A minibinder interface with a Rothia NIPSNAP domain-containing protein

The target is a NIPSNAP domain-containing protein from Rothia, possibly a single domain of it. Its site combines helices, strands and loops, with hydrophobic side chains lying among many charged ones.

Target sequence: MSSDASDRESEQNSQFGAEKETAPVVEMVRFRVIAGQEAAAREWVAYLRDHPTQFRETMIPERMQVETILSDEQEDRLHLTWFSVQLPGGAPVQDSEHELDRIHLDYWHRCIDPDWGPQRLTPEIFMTSEPVQRAFEQ

Starting binder, a helical design of 90 residues: QTEKEKEYRKLRRLMYKLMELILKLMDGKGDDITKEELKKYKEKFFKKFDEVFKDDSEENKEFYEAYRKFFRMLERLLARVEKKFKKEEQ

This is the structural model for those sequences.
């Protein structure tokens, strides 16, 4: 492994006059929970709900503007869907001091089925009211 | 297709193994064997990652975007663990 995050950032230097890629990126991705890990998945969601300041702090370097988690059950299997709206130009990868990264990775490893999906939905339309649009342009 | 699906499955399995090793080390439960396995699986994961994403096909873009946040989180935690190793070597 000869490259690291700093090398990739140097090759991807887009800071010079890079205002052309300002449109938000909308993603919606559905994952399946491992059978038997439904309680752990619900703990995961509850943890995020109960620690909103930690959650928001992880969103800043990624330029994440909206992040929500939805759930559904289909054919007796629990699914978690991540919906996100993110601005381009996020900070380069560096070491993490966010405890939530560790907690998130732990729940992901315990809960998300590596042998299923994911199911990504293609965003066709993303529309905001004018005040929200102006906030994204800041 | 089927061959791409096999490649993605292998990448996900390497990712999960690397996650396991990172978590073990962060919890203080790892030993020298765990550290050697981390080095080995880090090399395997990033080698496979580079092989899979050599091209920018639409299928590759979709797979990468589905996992982008987790790839970045994985890299951040890996850096944290490796920084800890360097501090322990003096």
């Amino acid at each position: 492994m000869s490259s690291d995050a700093s090398d990739r950032e140097s090759e991807q230097n887009s800071q010079f006059g890079a205002e052309k890629e300002t449109a938000p990126v909308v993603e919606m991705v559905r994952f399946r929970v491992i059978a038997g890990q439904e309680a752990a998945a619900r703990e995961w969601v509850a943890y995020l709900r109960d620690h909103p300041t930690q959650f928001r702090e992880t969103m800043i370097p990624e330029r994440m503007q909206v992040e929500t988690i939805l759930s559904d059950e289909q054919e007796d299997r629990l699914h978690l869907t991540w919906f996100s709206v993110q601005l381009p130009g996020g900070a380069p990868v560096q070491d993490s001091e966010h405890e939530l990264d560790r907690i998130h990775l732990d729940y992901w490893h315990r809960c998300i089925d590596p042998d299923w999906g994911p199911q990504r939905l293609t965003p066709e339309i993303f529309m905001t009211s004018e005040p929200v649009q102006r906030a994204f342009e800041q | 297709q089927t061959e791409k699906e096999k490649e993605y499955r292998k990448l996900r399995r390497l990712m999960y193994k690397l996650m396991e090793l990172i978590l073990k080390l962060m919890d203080g439960k790892g030993d020298d064997i765990t550290k050697e396995e981390l080095k080995k699986y880090k090399e395997k994961f990033f080698k496979k990652f580079d092989e899979v994403f050599k091209d920018d096909s639409e299928e590759n873009k979709e797979f990468y975007e589905a996992y982008r946040k987790f790839f970045r989180m994985l890299e951040r935690l890996l850096a944290r663990v490796e920084k800890k190793f360097k501090k322990e070597e003096q």

All structures and outcomes here are computed, and none has been checked by experiment. Each mutant is built on and compared with the parent, the best design so far. Mutations are always in the binder, and the target's residues are marked as such.

(1) Asp27 to Phe, Lys42 to Glu, Tyr67 to Asn and Leu77 to His alter the partners of, respectively, target Arg102, Met1, the Phe31/Trp108/Pro118 patch and the Asp101/Arg102/Leu105 patch. Together they are expected to hurt. His77 keeps its neighbours, but Phe27 forfeits a salt bridge, Glu42 has no steady partner and Asn67 reaches only target Pro118. Lost aromatic packing may contribute.

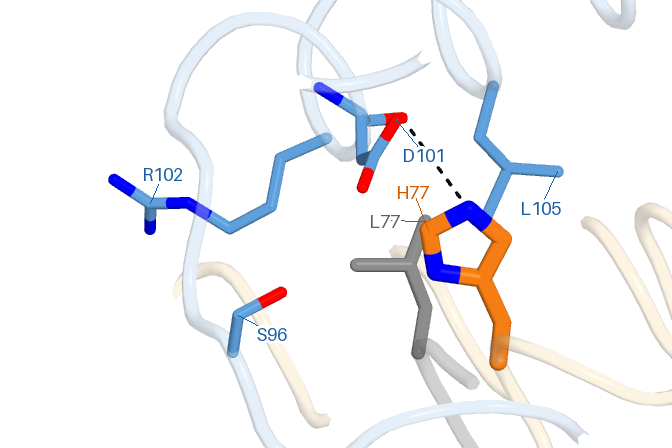
Leu77 to His beside target Asp101, Arg102 and Leu105, with the old side chain gray, the new one orange and the target blue. These views use one predicted model apiece and draw its polar contacts as dashes; some don't hold up in repeat predictions, and the text doesn't count them.

(2) Glu20 to Ser, Glu65 to His, Lys69 to Leu and Arg76 to Pro are combined. Glu20 grazes target His109, Glu65 lies near target Glu27, Lys69 pairs with target Glu67, and Arg76 bridges target Glu62 and Asp101. This mutant is expected to hurt badly. His65 hydrogen-bonds to target Glu27, but the salt bridges at 69 and 76 vanish, and proline probably disturbs helix 3.

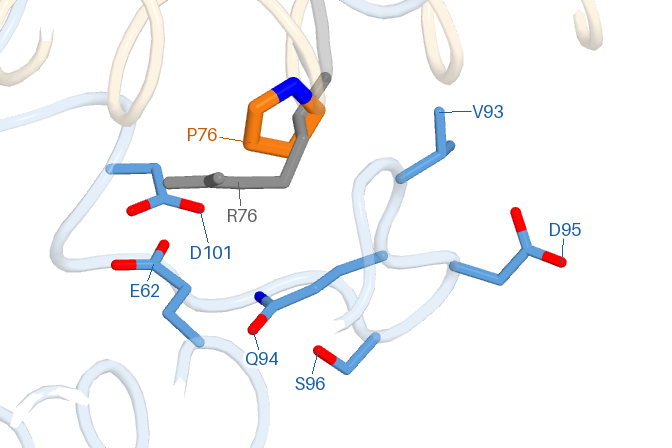
Arg76 to Pro, with target Glu62, Gln94 and Asp101.

(3) Arg13 to Glu, Phe70 to Gly, Arg76 to Leu and Arg80 to Lys come together. Arg13 pairs with target Asp115, Phe70 rests on target Trp108, Arg76 bridges target Glu62 and Asp101, and Arg80 brushes the target loop around Asp95. The set is expected to hurt. Lys80 picks up target Asp101, which apparently cannot offset the lost charge pairs at 13 and 76 and the missing ring at 70.

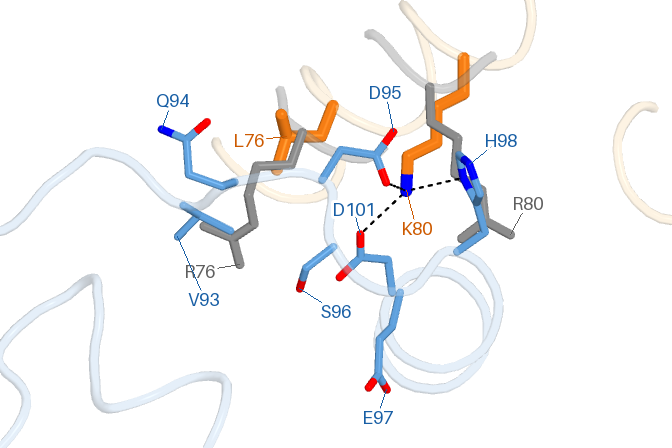
Arg76 to Leu and Arg80 to Lys, with target Val93, Asp95, His98 and Asp101.

(4) Asp50 to Asn and Glu62 to Arg change a salt-bridge partner of target Arg8 and a distant neighbour of target Arg120. Little difference is expected. Asn50 loses the bridge and Arg62 stays peripheral, suggesting that this charge pair is dispensable.

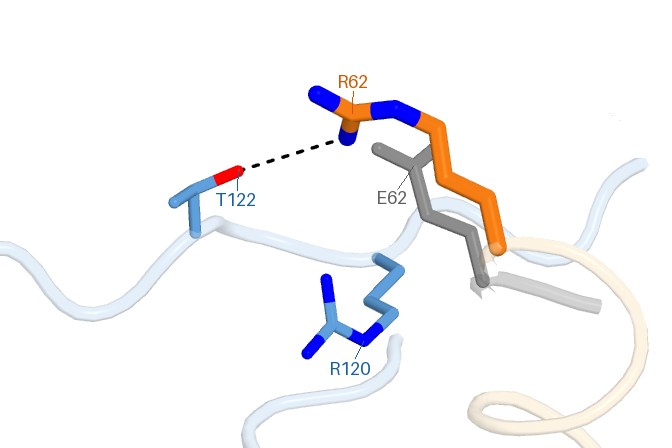
Glu62 to Arg, with target Arg120 and Thr122.

(5) Asp56 to Lys changes a loop residue without a steady partner, and Ala79 to Ile enlarges a helix 3 residue against target Asp95. The pair is expected to help. Lys56 hydrogen-bonds to target Gln12 and Gln15 and lies against Phe16, while Ile79 adds target Gln94. Either longer side chain could account for the gain, and both enter the parent.

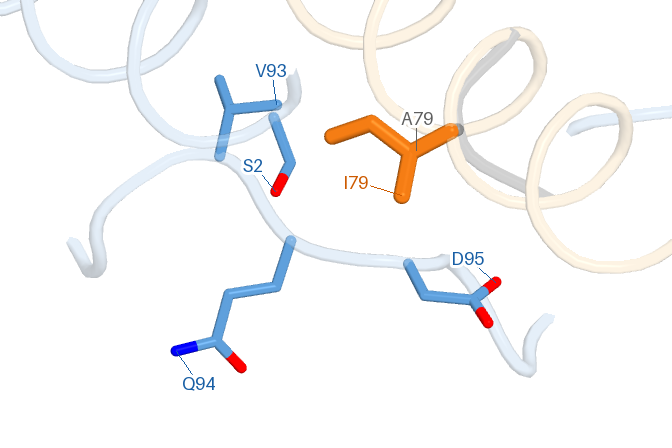
Ala79 to Ile, with target Val93, Gln94 and Asp95.

(6) Leu23 to Tyr alters a contact with target Leu105, Asp106 and His109, while Asp55 to Met alters a faint one with target Phe16. The mutations are expected to hurt severely. Met55 finds no steady partner, Tyr23 turns to target Arg102 and Asp106, and Tyr16 loses its hydrogen bonds. The bulky ring may unseat helix 1.

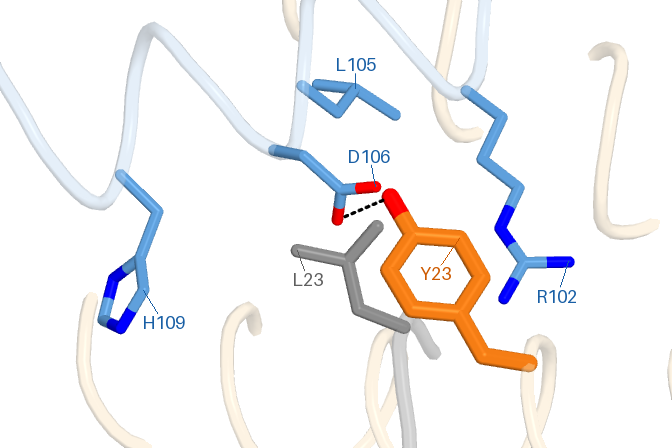
Leu23 to Tyr, with target Arg102, Leu105, Asp106 and His109.

(7) Met73 to Pro replaces a side chain nestled against target Asp101, His104 and Leu105. On its own it is expected to hurt. Pro73 only skims target Asp101, so it probably leaves a gap as well as straining the helix.

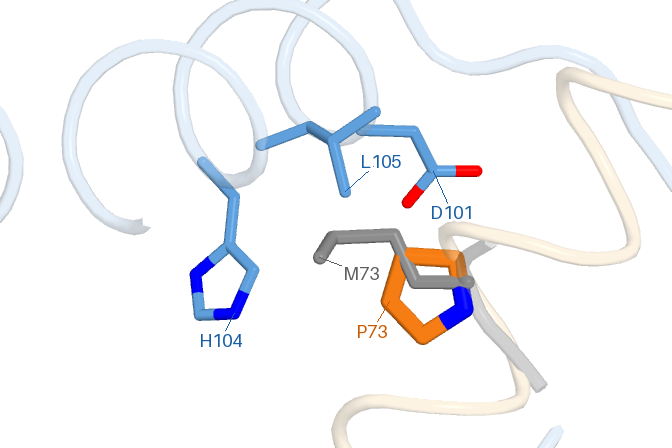
Met73 to Pro, with target Asp101, His104 and Leu105.

(8) Tyr16 to Leu accompanies Ile79 to Asn. Tyr16 hydrogen-bonds to target Trp108 and the Ile112 backbone and touches His109 and Pro114, while Ile79 meets target Gln94 and Asp95. This combination is expected to hurt. Leu16 retains target His109 and Pro114 but has no hydroxyl for hydrogen bonding, and Asn79 makes only faint contact. Both losses plausibly matter.

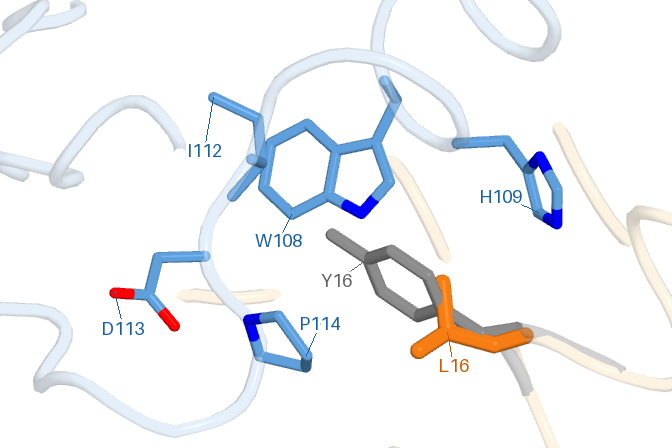
Tyr16 to Leu, with target Trp108, His109, Ile112 and Pro114.

(9) Met19 to Gln, Leu23 to Arg, Glu75 to Ser and Arg80 to Lys are made at once. Met19 and Leu23 share target Leu105 and His109, Glu75 touches target Ala5, and Arg80 pairs with target Asp95. They are expected to hurt greatly. Gln19 hydrogen-bonds to target Asp106 but leaves Trp108 and His109, Arg23 scarcely makes contact, and Lys80 lacks the salt bridge. Polar groups likely suit this hydrophobic face poorly.

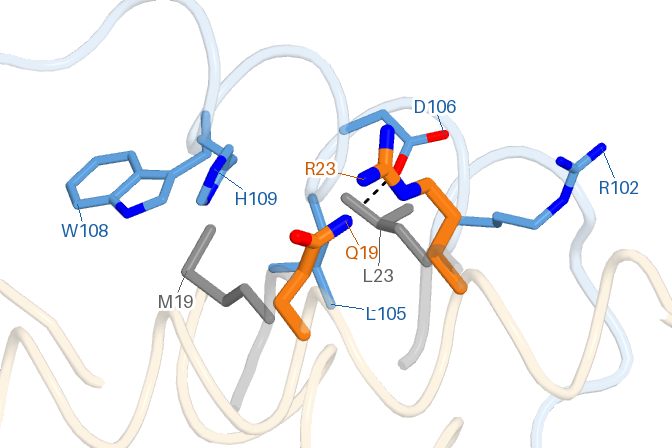
Met19 to Gln and Leu23 to Arg, with target Leu105, Asp106, Trp108 and His109.

(10) Arg9 to Lys and Glu75 to Asp affect a light contact with target Asp115 and a residue beside target Ala5 and Glu9. They are expected neither to help nor to hurt. Lys9 still grazes target Asp115 and Asp75 just reaches target Val93, as might be expected of conservative changes at the rim.

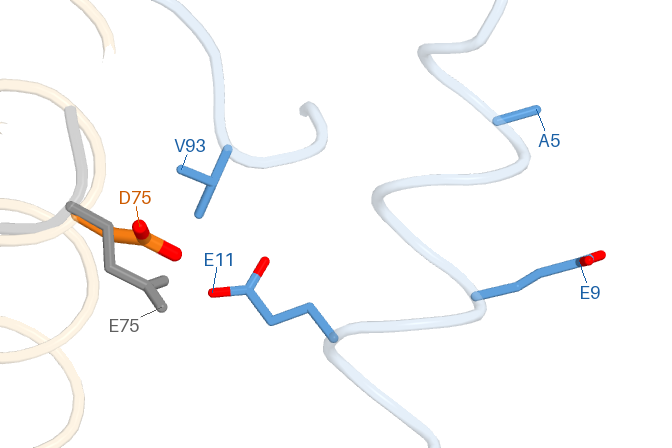
Glu75 to Asp, with target Ala5, Glu9 and Val93.

(11) Met19 to Ile, Ile22 to Val, Arg68 to Lys and Arg76 to Leu are tested jointly. The first two positions cover target Leu105, Arg68 hydrogen-bonds to target Gln86, and Arg76 bridges target Glu62 and Asp101. This is expected to hurt a great deal. Ile19 misses target Trp108, Val22 and Lys68 largely disengage, and Leu76 cannot pair with acids. The damage is probably cumulative.

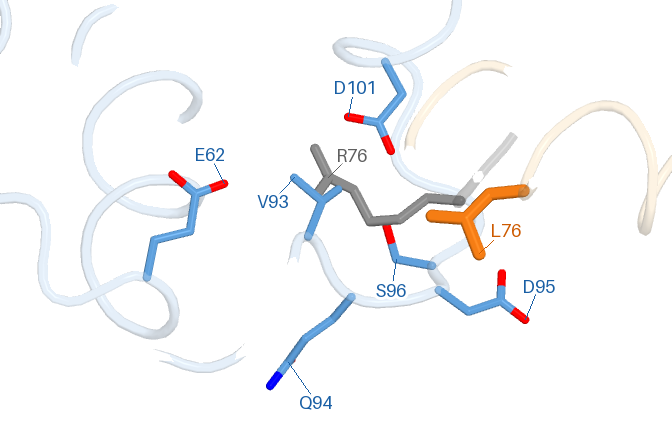
Arg76 to Leu, with target Glu62, Val93, Asp95 and Asp101.

(12) Lys56 to Gln changes a hydrogen-bond donor to target Gln12 and Gln15, and Tyr67 to Ser changes the residue covering target Phe31, Trp108 and Pro118. The mutant is expected to hurt. Gln56 keeps its packing without those bonds, while Ser67 hardly reaches target Pro118. As with asparagine earlier, a small polar residue may leave this patch uncovered.

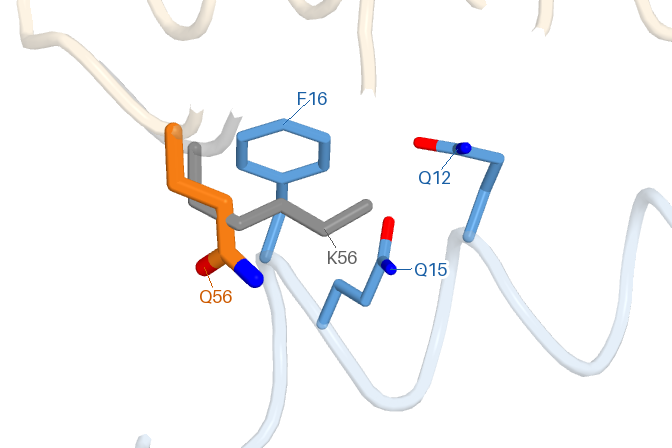
Lys56 to Gln, with target Gln12, Gln15 and Phe16.

(13) Leu77 to Val shortens a side chain lying on target Asp101, Arg102 and Leu105. No appreciable change is expected. Val77 lets go of target Arg102 but holds the other two, which seems sufficient.

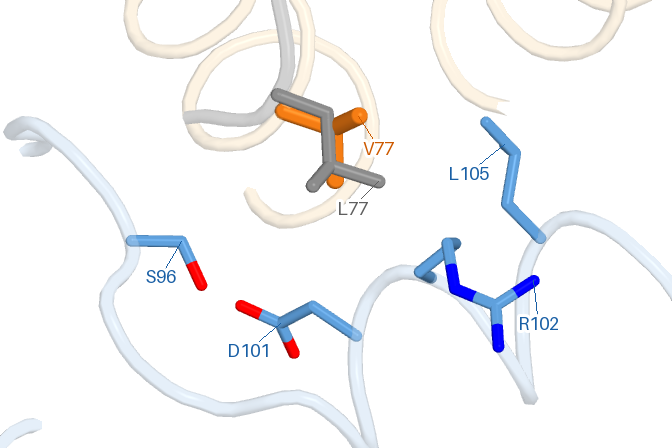
Leu77 to Val, with target Asp101, Arg102 and Leu105.

(14) Arg72 to Gln is paired with Ile79 to Arg. Arg72 bridges target Glu9 and Glu62 and bonds to the Ala91 backbone, while Ile79 rests on target Gln94 and Asp95. The two are expected to hurt. Gln72 keeps only a new hydrogen bond to target Asn13, and Arg79 touches target Ala5 and Gln94 without forming a salt bridge. Positive charge seems better placed at 72.

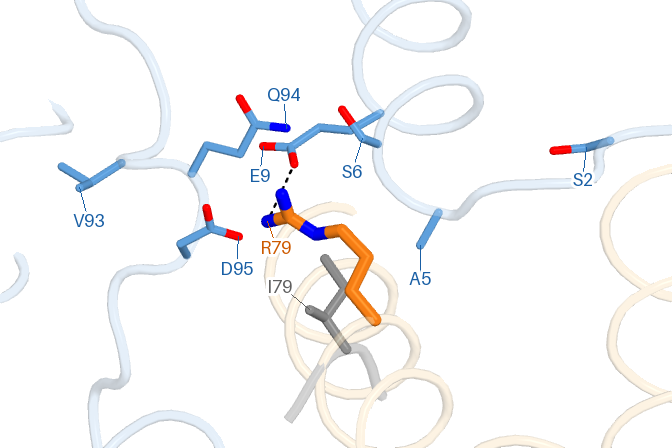
Ile79 to Arg, with target Ala5, Gln94 and Asp95.

(15) Tyr67 to Leu revisits the contact with target Phe31, Trp108 and Pro118. The effect is expected to be neutral. Leu67 keeps the same partners, implying that hydrophobic bulk matters here more than the ring or its hydroxyl.

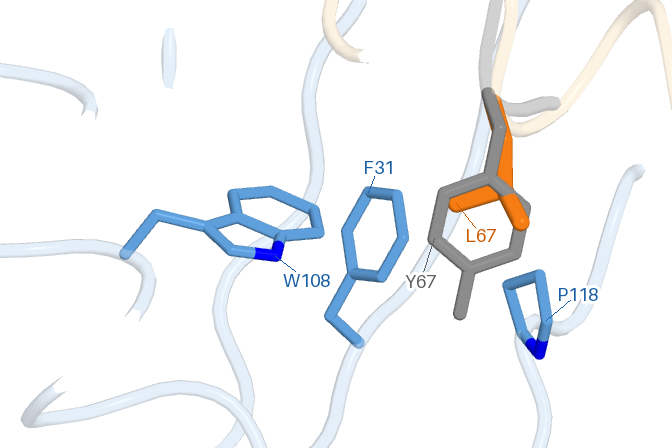
Tyr67 to Leu, with target Phe31, Trp108 and Pro118.

(16) Phe46 to Ile and Arg72 to Leu replace a contact with target Arg8 and the bridges to target Glu9 and Glu62. These are expected to hurt. The binder shifts, bringing Ile46 onto target Gln15 and Phe16 and leaving Leu72 loosely engaged. Arg72 may help fix the binder's position, although neither mutation is tested alone.

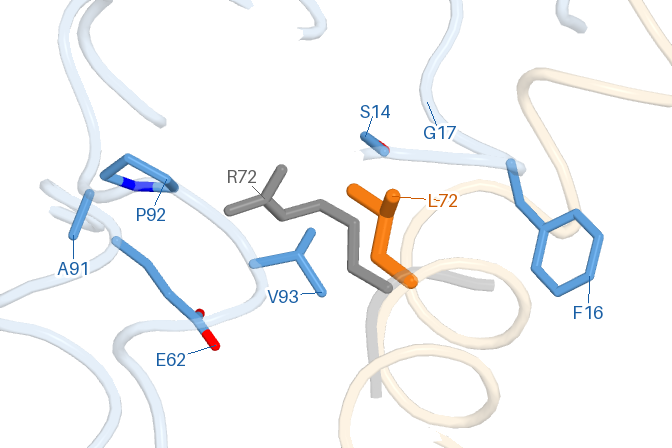
Arg72 to Leu, with target Phe16, Glu62, Ala91 and Val93.

(17) Met73 to Ile returns to the residue against target Asp101, His104 and Leu105. The swap is expected to help, and it joins the parent. Ile73 has the same partners, so contacts alone do not explain the gain. A less flexible hydrophobic side chain may fit better, provided that, unlike proline, it fills the space and preserves the helix.

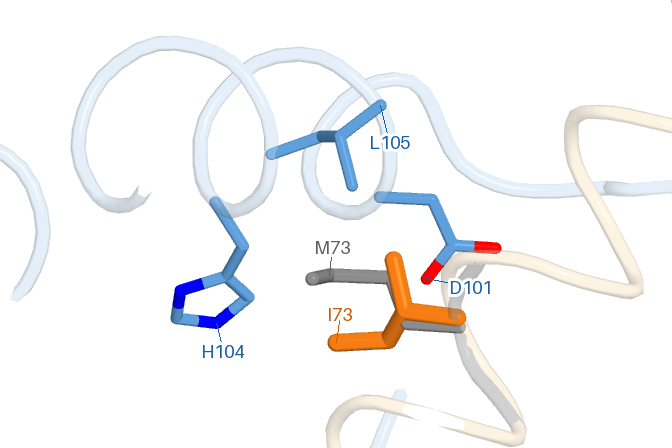
Met73 to Ile, with target Asp101, His104 and Leu105.

(18) Glu20 to Pro, Leu23 to Val, Phe53 to Asp and Arg76 to Glu are introduced together. Glu20 and Leu23 adjoin target His109, Phe53 rests on target Phe16, and Arg76 bridges target Glu62 and Asp101. They are expected to hurt heavily. No reliable bound arrangement emerges, so new contacts cannot be assigned. Proline within helix 1 and an acid facing acids are plausible causes.

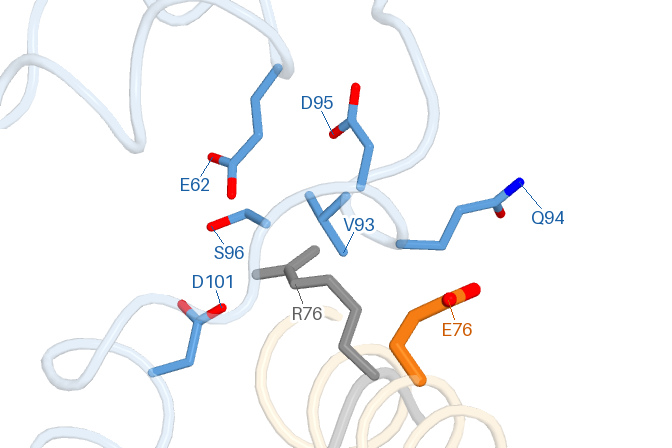
Arg76 to Glu, with target Glu62, Ser96 and Asp101.

(19) Phe49 to Tyr, Phe63 to Tyr, Glu65 to Arg and Phe70 to Ile are combined. Phe49 touches target Arg8 and Gln12, Phe63 has no steady partner, Glu65 sits near the like-charged target Glu27, and Phe70 lies on target Trp108. This mutant is expected to help and becomes the parent. Tyr49 keeps target Gln12, Tyr63 grazes target Pro118, Arg65 lies against target Glu27, and Ile70 covers target Leu105 as well as Trp108. Relieved repulsion and broader packing are likely reasons, but their shares cannot be separated.

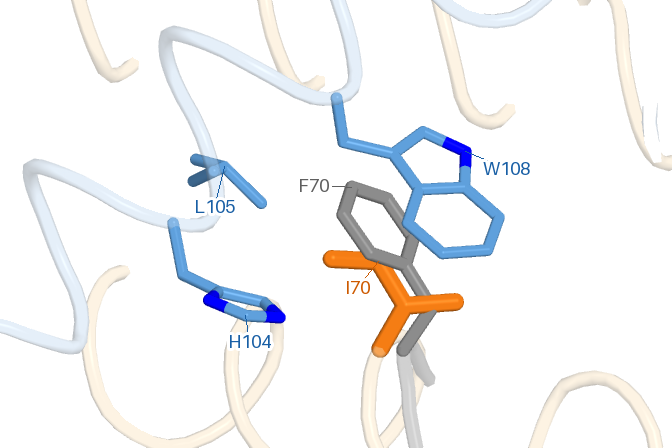
Phe70 to Ile, with target His104, Leu105 and Trp108.

The best design overall is mutant 19, which also inherits Lys56, Ile73 and Ile79. Its interface is confidently modelled and is predicted to be far better than that of the starting binder.

Final sequence: QTEKEKEYRKLRRLMYKLMELILKLMDGKGDDITKEELKKYKEKFFKKYDEVFKDKSEENKEYYRAYRKIFRILERLLIRVEKKFKKEEQ

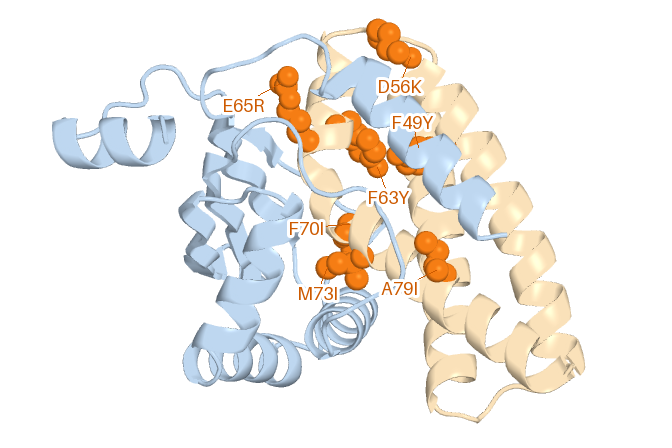
The final complex, with the target pale blue, the binder pale orange and side chains that differ from the start as orange spheres.

The predictions favor hydrophobic cover over target Leu105, Trp108 and His109 and the adjoining Phe31 and Pro118. The binder supplies it through Met19, Ile22 and Leu23, tyrosine or leucine at 67, isoleucine at 70 and 73, and leucine or valine at 77. Tyr16 adds hydrogen bonds at the edge of this patch.

Around that core, they favor arginines at 72 and 76 facing target Glu9, Glu62 and Asp101, and possibly at 13 and 65 facing target Asp115 and Glu27. Lys56 and Ile79 extend the contact toward target Gln15 and Gln94. Changes to avoid are proline in the interface helices, small or polar residues in the core, a bulky ring at 23 and loss of positive charge opposite the target's acids. Most of these preferences rest on combined mutations, and only those at 67, 73 and 77 are tested singly.